# Side-chain replacements in a minibinder for proteasome activator complex subunit 2

The helical site on proteasome activator complex subunit 2 poses a problem of mixed chemistry. Its isoleucines, proline, alanines and tyrosines offer greasy surface, while the neighbouring amides and an arginine need water or polar partners. A binder must cover the first kind of surface without stranding the second.

Target sequence: MAKPCGVRLSGEARKQVEVFRQNLFQEAEEFLYRFLPQKIIYLNQLLQEDSLNVADLTSLRAPLDIPIPDPPPKDDEMETDKQEKKEVHKCGFLPGNEKVLSLLALVKPEVWTLKEKCILVITWIQHLIPKIEDGNDFGVAIQEKVLERVNAVKTKVEAFQTTISKYFSERGDAVAKASKETHVMDYRALVHERDEAAYGELRAMVLDLRAFYAELYHIISSNLEKIVNPKGEEKPSMY

Starting 77-residue binder: QSLMEMVVEQLAQTVKQGDTQMAAIFAHMGINLLEMDPNADPEDLETNKQALRAVEEGDLERAEQLAARAIELEEQQ

In silico complex, binder last:
Amino acid sequence: MAKPCGVRLSGEARKQVEVFRQNLFQEAEEFLYRFLPQKIIYLNQLLQEDSLNVADLTSLRAPLDIPIPDPPPKDDEMETDKQEKKEVHKCGFLPGNEKVLSLLALVKPEVWTLKEKCILVITWIQHLIPKIEDGNDFGVAIQEKVLERVNAVKTKVEAFQTTISKYFSERGDAVAKASKETHVMDYRALVHERDEAAYGELRAMVLDLRAFYAELYHIISSNLEKIVNPKGEEKPSMY
Amino acid sequence: QSLMEMVVEQLAQTVKQGDTQMAAIFAHMGINLLEMDPNADPEDLETNKQALRAVEEGDLERAEQLAARAIELEEQQ
């Protein structure tokens, strides 16, 4: 008597689903046992480089090519309409800060990489969650808690992408203000303060990326048995 | 340079720096890599396990000695 002859997916469809699952599983193993150690080591090495260990923050400043204005003319000697119509935009092309841009080139790919790896792990664990409820939910609860923590890391990394975008807009605003209000030296100083803060923020991102990879390693390796086999040690009780 | 050699070098470095949190991570990584390797030297695995215990106990002098031993064992491979 043949019990399993009812409704079947095609053999080709079942094979394609299994190949997809095996590929995700292999990518997740590569993440845990090869990528994570190598990446944490790389981030440690990056944090030891001179470009991330700047002792004198003023060395990070870029020259501003904004002319220092002449003293204002005497009040009644100046034609107000001419002065007001002449924009104080006397600068040519104003470049960015090359040192900060070089650090961004190092950090941006690392932010993207961790985000992409979070997506891989989330996808991998989601495919391991059993589809059939059988009353043995402890391993699934562990899988779901791990997913929650990986999603939290992904959200924090997405916030780094926003912070990077804001550096350009905020620096651009500061430079525009300094070039328009050329007689106010504090606006020039603000550009430099922005660049020094950006260095600190980028260094802190690298520290956080390392901490996030270390957290992912810990939560996955500590729970690996239940992530892979959430129903292990017990069989469903049908009788 | 193998991944295991890099891991034990990082263990030694973080122990010397007093970074016990990262030292424990690298010791765990070393243990996991060796447990996956069917040809792993049992002394190498035990050395890394003892290094982890020393880090967790705050015995950084012993942890440094054990990390140095782990490096020697990996160089013999």

All structures and effects on binding came from computational prediction, and none was measured. Each variant was built on the running best, initially the starting design, and compared with it.

## L3M

Leu3, in the binder's first helix, packed against target Pro37 and Gln38. With methionine there, predicted affinity was essentially unchanged, and the replacement was not kept. Met3 covered the same residues, suggesting that either greasy chain suited the spot. Binder Asp19 also formed a salt bridge to target Arg210.

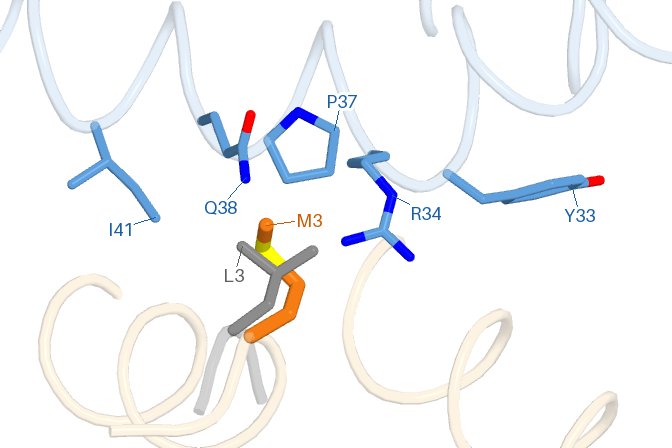
L3M near target Pro37 and Gln38, with the old side chain gray, the new one orange and target residues blue. Each close-up shows one of several predicted models, with close polar atoms joined by dashes; the text follows the consensus of the predictions, so the two can differ.

## V7F + M22L + F26L

Binder Val7 grazed target Pro37 and Ile41. In the second helix, Met22 lay against target Arg210, and Phe26 against Ile40 and Ile41. Predicted affinity decreased sharply. Phe7 packed on Pro37 and Ile41 and Leu22 still met Arg210, but Leu26 only brushed Ile40, and binder Leu3 lost Pro37. Removing the ring at position 26 was a plausible cause, though not an isolated one.

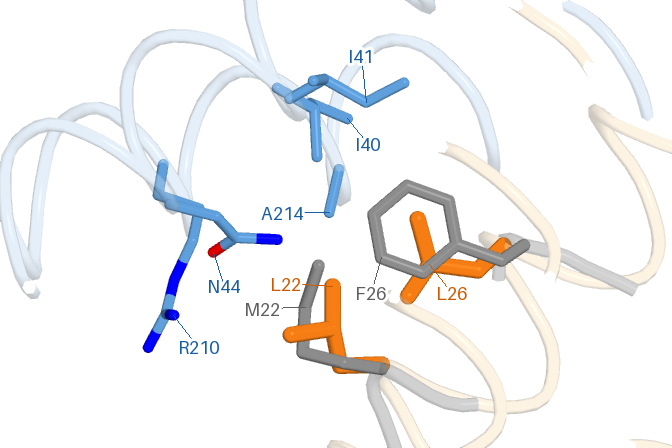
M22L and F26L with target Ile40, Ile41 and Arg210.

## V7W

Here only binder Val7, with its light touch on target Pro37 and Ile41, was replaced. The decrease in predicted affinity was large, and no reliable binding pose emerged. The indole was probably too bulky for the space beside the target helix.

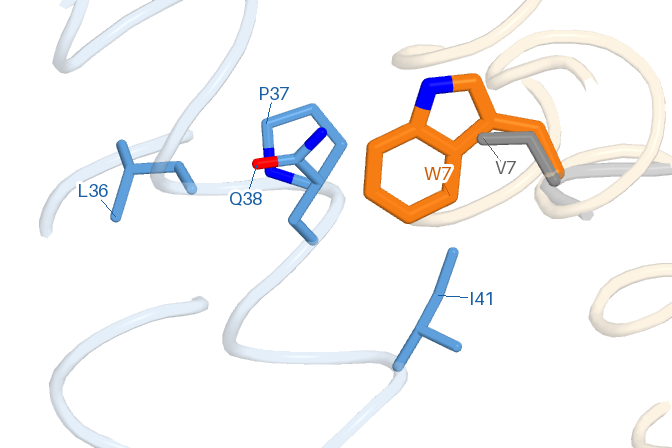
V7W, overlaid on the earlier design's pose, near target Pro37 and Ile41.

## L3E + Q17N + F26Y

Binder Leu3 rested on target Pro37 and Gln38, Gln17 skimmed Gln48, and Phe26 covered Ile40 and Ile41. Predicted affinity decreased steeply, and the binder could not be placed with confidence. A charge near the proline or a hydroxyl against the isoleucines may have been costly to bury.

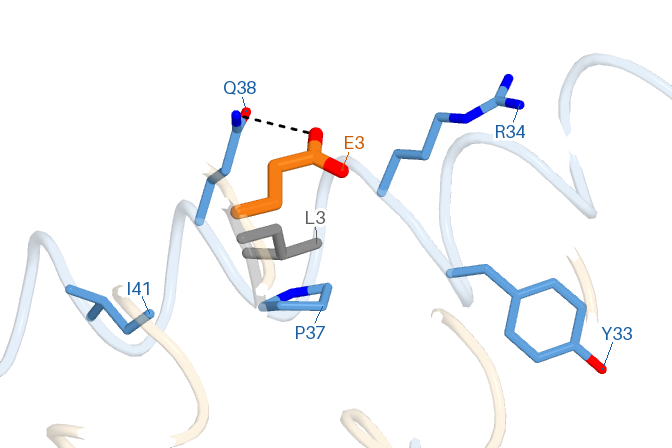
L3E near target Pro37 and Gln38.

## F26R

This variant exchanged only the binder ring lying on target Ile40 and Ile41. Predicted affinity again decreased greatly, leaving no trustworthy pose. The isoleucines offered nothing to compensate a buried charge, which likely explained the loss.

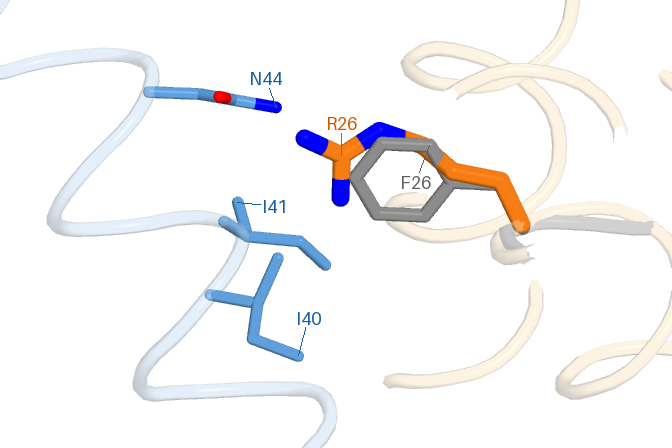
F26R, overlaid on the earlier design's pose, with target Ile40, Ile41 and Asn44.

## L3D + Q10Y

Binder Leu3 touched target Pro37 and Gln38, while Gln10, also in the first helix, packed on Ile41 and hydrogen-bonded to Asn44. A large decrease in predicted affinity followed. Asp3 hydrogen-bonded to Gln38 but left Pro37, and Tyr10 lay on Ile41 and Asn44 without the hydrogen bond. Either loss could have contributed.

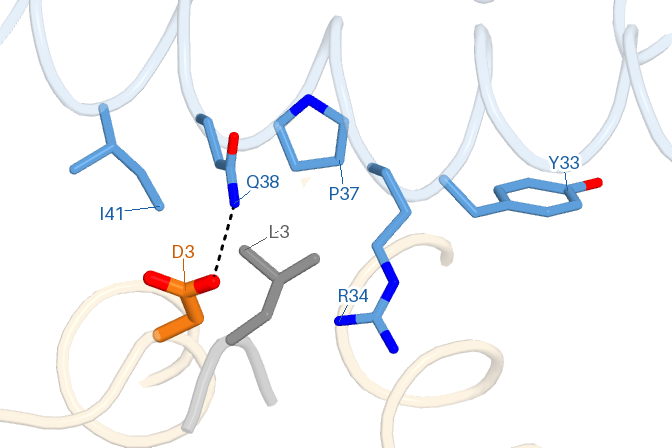
L3D beside target Pro37 and Gln38.

## L33N + E35K

In the binder's second helix, Leu33 made marginal contact with target Tyr33, and Glu35 had no lasting partner on the target. Predicted affinity increased, and this variant became the running best. Asn33 remained marginal and Lys35 unengaged, although binder Phe26 now also reached target Asn44. The contacts did not clearly explain the gain.

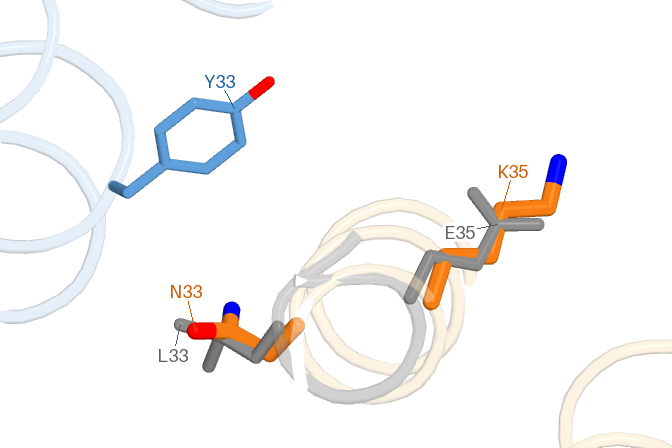
L33N and E35K with target Tyr33.

## F26L + M29Y

Binder Phe26 covered target Ile40, Ile41 and Asn44, and a turn further along, Met29 lay against Pro37, Ile40 and Tyr217. Predicted affinity decreased markedly, with no dependable pose. Shrinking one side chain while enlarging its neighbour may have spoiled the fit around Ile40.

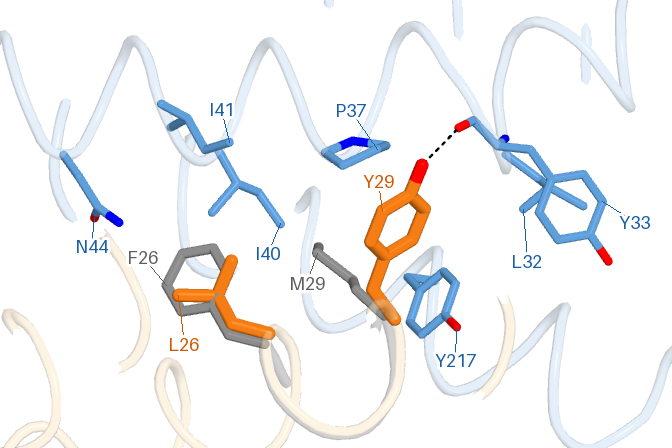
F26L and M29Y with target Pro37, Ile40, Ile41 and Tyr217.

## Q10N

Binder Gln10, which packed on target Ile41 and hydrogen-bonded to Asn44, was shortened by a methylene. This increased predicted affinity, and the replacement was carried forward. Asn10 preserved both interactions, and binder Met6 settled onto Ile41. The shorter amide may have made the same bond with less flexibility to lose.

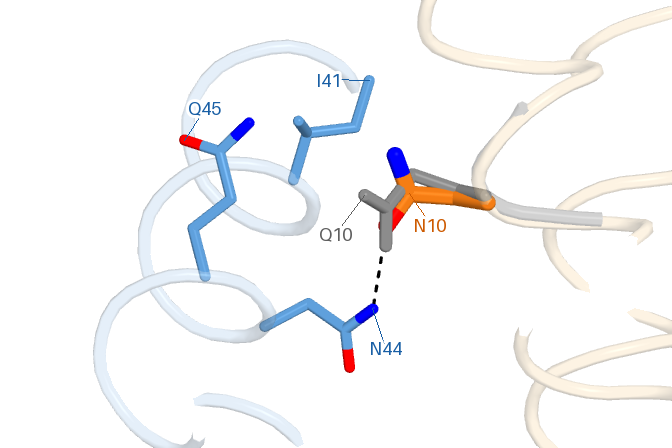
Q10N with target Ile41, Asn44 and Gln45.

## M36H

Met36, late in the binder's second helix, leaned on target Tyr33. Predicted affinity held about level with histidine, so methionine stayed. His36 contacted Tyr33 and also target Glu29, suggesting that a ring could stand in for methionine but that the extra contact added little.

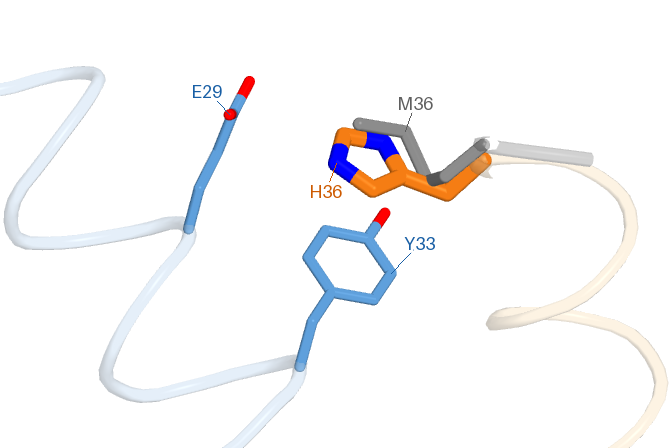
M36H with target Glu29 and Tyr33.

## T14S + M22L + M36E

Binder Thr14 grazed target Asn44, Met22 packed on Arg210, and Met36 on Tyr33. Together the replacements greatly decreased predicted affinity. Ser14 and Leu22 kept the old contacts, whereas Glu36 had no steady hold on the target. Lost packing on Tyr33, perhaps with repulsion from target Glu29, was the most visible candidate cause.

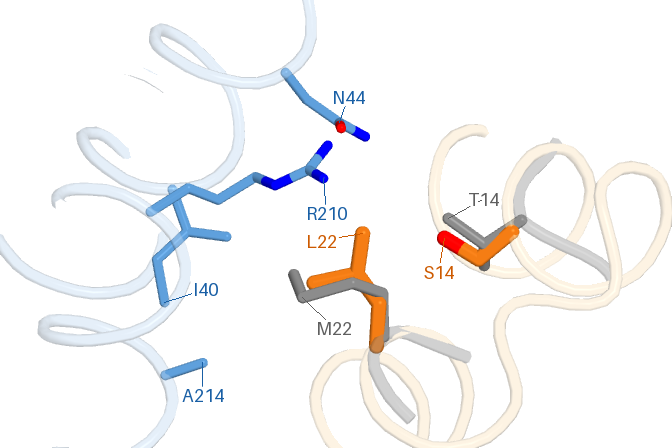
T14S and M22L with target Asn44 and Arg210.

## V7Y + M29W

In the running best, binder Val7 brushed target Ile41, and Met29 contacted Pro37, Ile40 and Tyr217. Predicted affinity decreased substantially. Tyr7 packed on Pro37 and hydrogen-bonded to the backbone of target Tyr33, while Trp29 added target Leu36 and a bond to the Leu32 backbone. However, binder Leu3 lost Pro37, and Asn10 lost its bond to Asn44. The large rings probably made their contacts by displacing others.

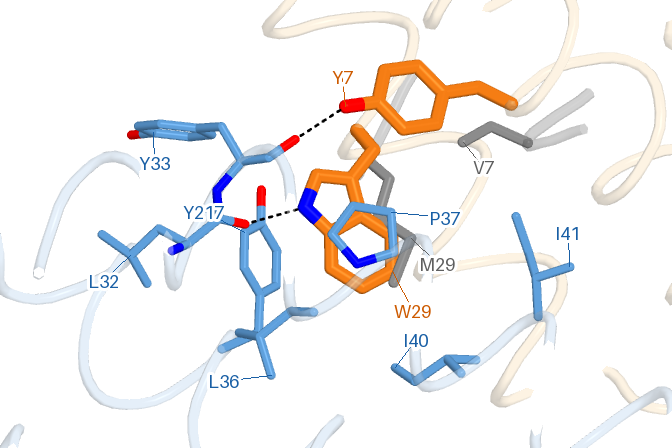
V7Y and M29W with target Leu32, Tyr33, Pro37 and Tyr217.

## L3Q + M29S

Binder Leu3 and Met29 shared target Pro37, with Met29 also touching Ile40 and Tyr217. Predicted affinity decreased, though less severely than in the other losses so far. The binder shifted: Gln3 lay on target Gln38, and Ser29 kept Pro37 and bonded to the Tyr33 backbone. Ser29 did not reach Ile40 or Tyr217, and binder Asn32 lost its bond to Tyr217. Serine was perhaps too small to maintain the original seating.

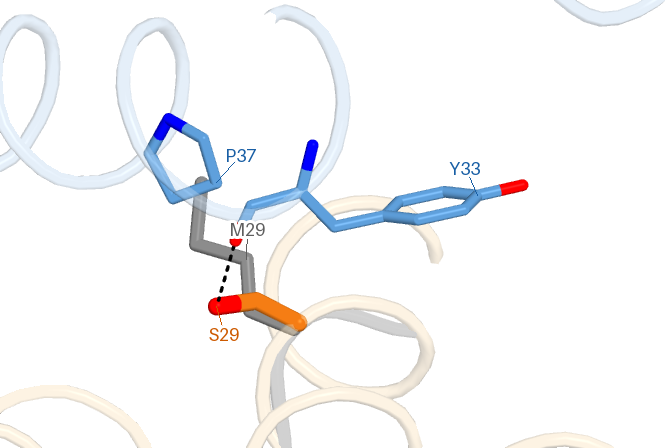
M29S near target Tyr33 and Pro37, with the old binder overlaid on the new pose.

## M29F + M36E

These replacements removed the binder methionine on target Pro37, Ile40 and Tyr217 and the one on Tyr33. The result was a large decrease in predicted affinity. Phe29 retained the old partners and added target Leu36, but Glu36 was disengaged, binder Met6 left Ile41, and Asn10 no longer bonded to Asn44. Crowding by the ring and lost cover of Tyr33 were both possible causes.

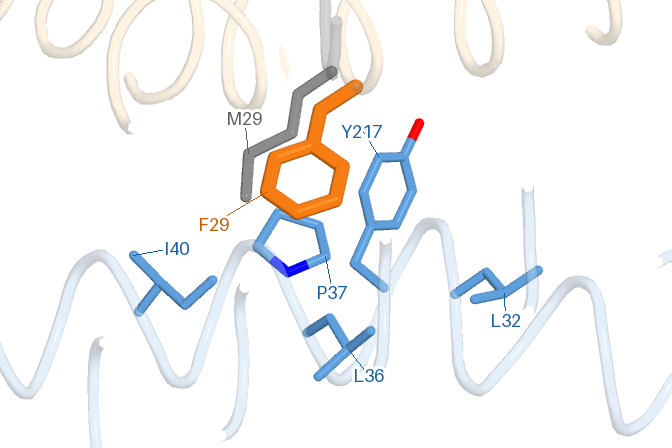
M29F with target Leu36, Pro37, Ile40 and Tyr217.

## N10L + D19E

Binder Asn10 touched target Ile41 and hydrogen-bonded to Asn44, and Asp19, in the loop between the helices, formed a salt bridge with Arg210. Predicted affinity decreased strongly. Glu19 kept the bridge, but Leu10 only packed on Ile41, and binder Phe26 lost that residue. Leucine's inability to hydrogen-bond seemed the likelier cause.

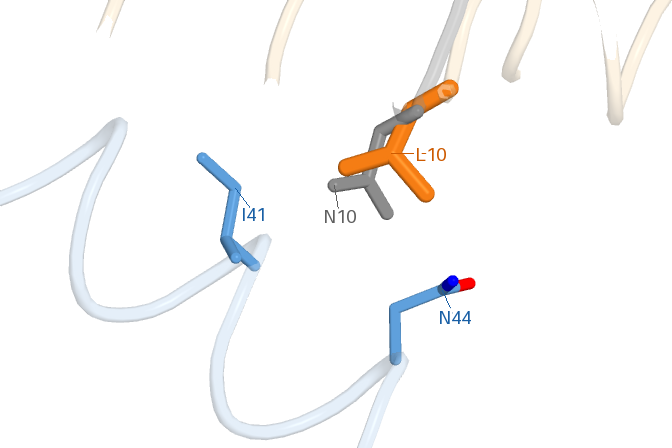
N10L with target Ile41 and Asn44.

## Q21W + M29I + N33Q

Along the binder's second helix, Gln21 had no stable target contact, Met29 lay on target Pro37, Ile40 and Tyr217, and Asn33 grazed Tyr33. Predicted affinity increased, and all three replacements were kept. Trp21 packed on target Ala211 and Ala214, whose small side chains probably left room for a broad ring. Ile29 retained Pro37 and Tyr217, and the longer Gln33 hydrogen-bonded to the Tyr33 backbone. Binder Asn10 and Gln13 gained bonds to target Gln45, and Gln13 packed on Gln48. No single replacement could be credited.

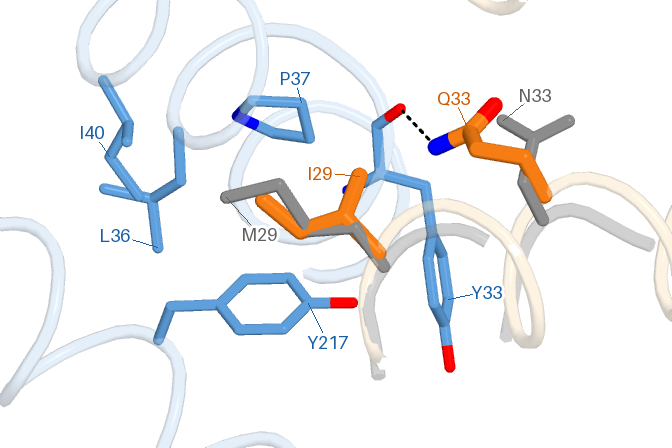
M29I and N33Q with target Tyr33, Pro37 and Tyr217.

## What the target wants from a binder

That variant was the best overall, with a confidently modelled interface and predicted affinity far above the start. Its net replacements were Q10N + Q21W + M29I + L33Q + E35K.

Final sequence: QSLMEMVVENLAQTVKQGDTWMAAIFAHIGINQLKMDPNADPEDLETNKQALRAVEEGDLERAEQLAARAIELEEQQ

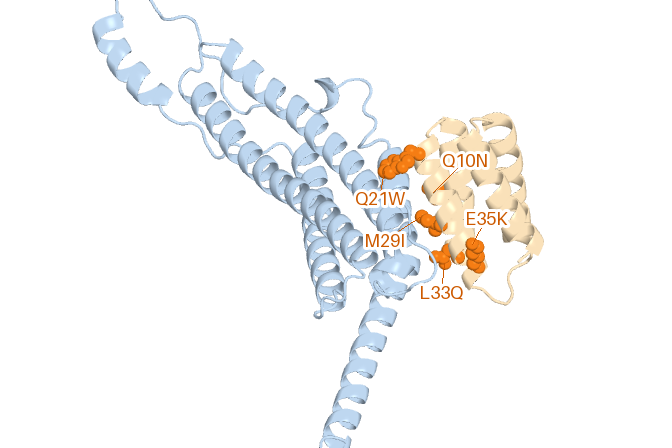
The final complex, with the target pale blue, the binder pale orange and side chains that differ from the start as orange spheres.

The predictions favored nonpolar cover for target Pro37, Ile40 and Ile41, supplied by binder Leu3, Met6, Phe26 and a medium-sized aliphatic residue at position 29. In the best design, binder Trp21, Met22 and Ile25 covered target Ala214, and Met36 covered Tyr33, where histidine had served about equally.

At the polar positions, the predictions favored an amide at binder position 10 facing target Asn44, with asparagine ahead of glutamine. The best design also paired binder Gln13 with target Gln45, Gln17 with Gln48, Asp19 with Arg210, Asn32 with Tyr217, and Gln33 with the Tyr33 backbone.

The predictions argued against aromatic rings at binder positions 7 and 29, acids at 3 and 36, losing the amide at 10, and replacing Phe26. Only V7W and F26R isolated such penalties, so the other warnings rested on combined replacements.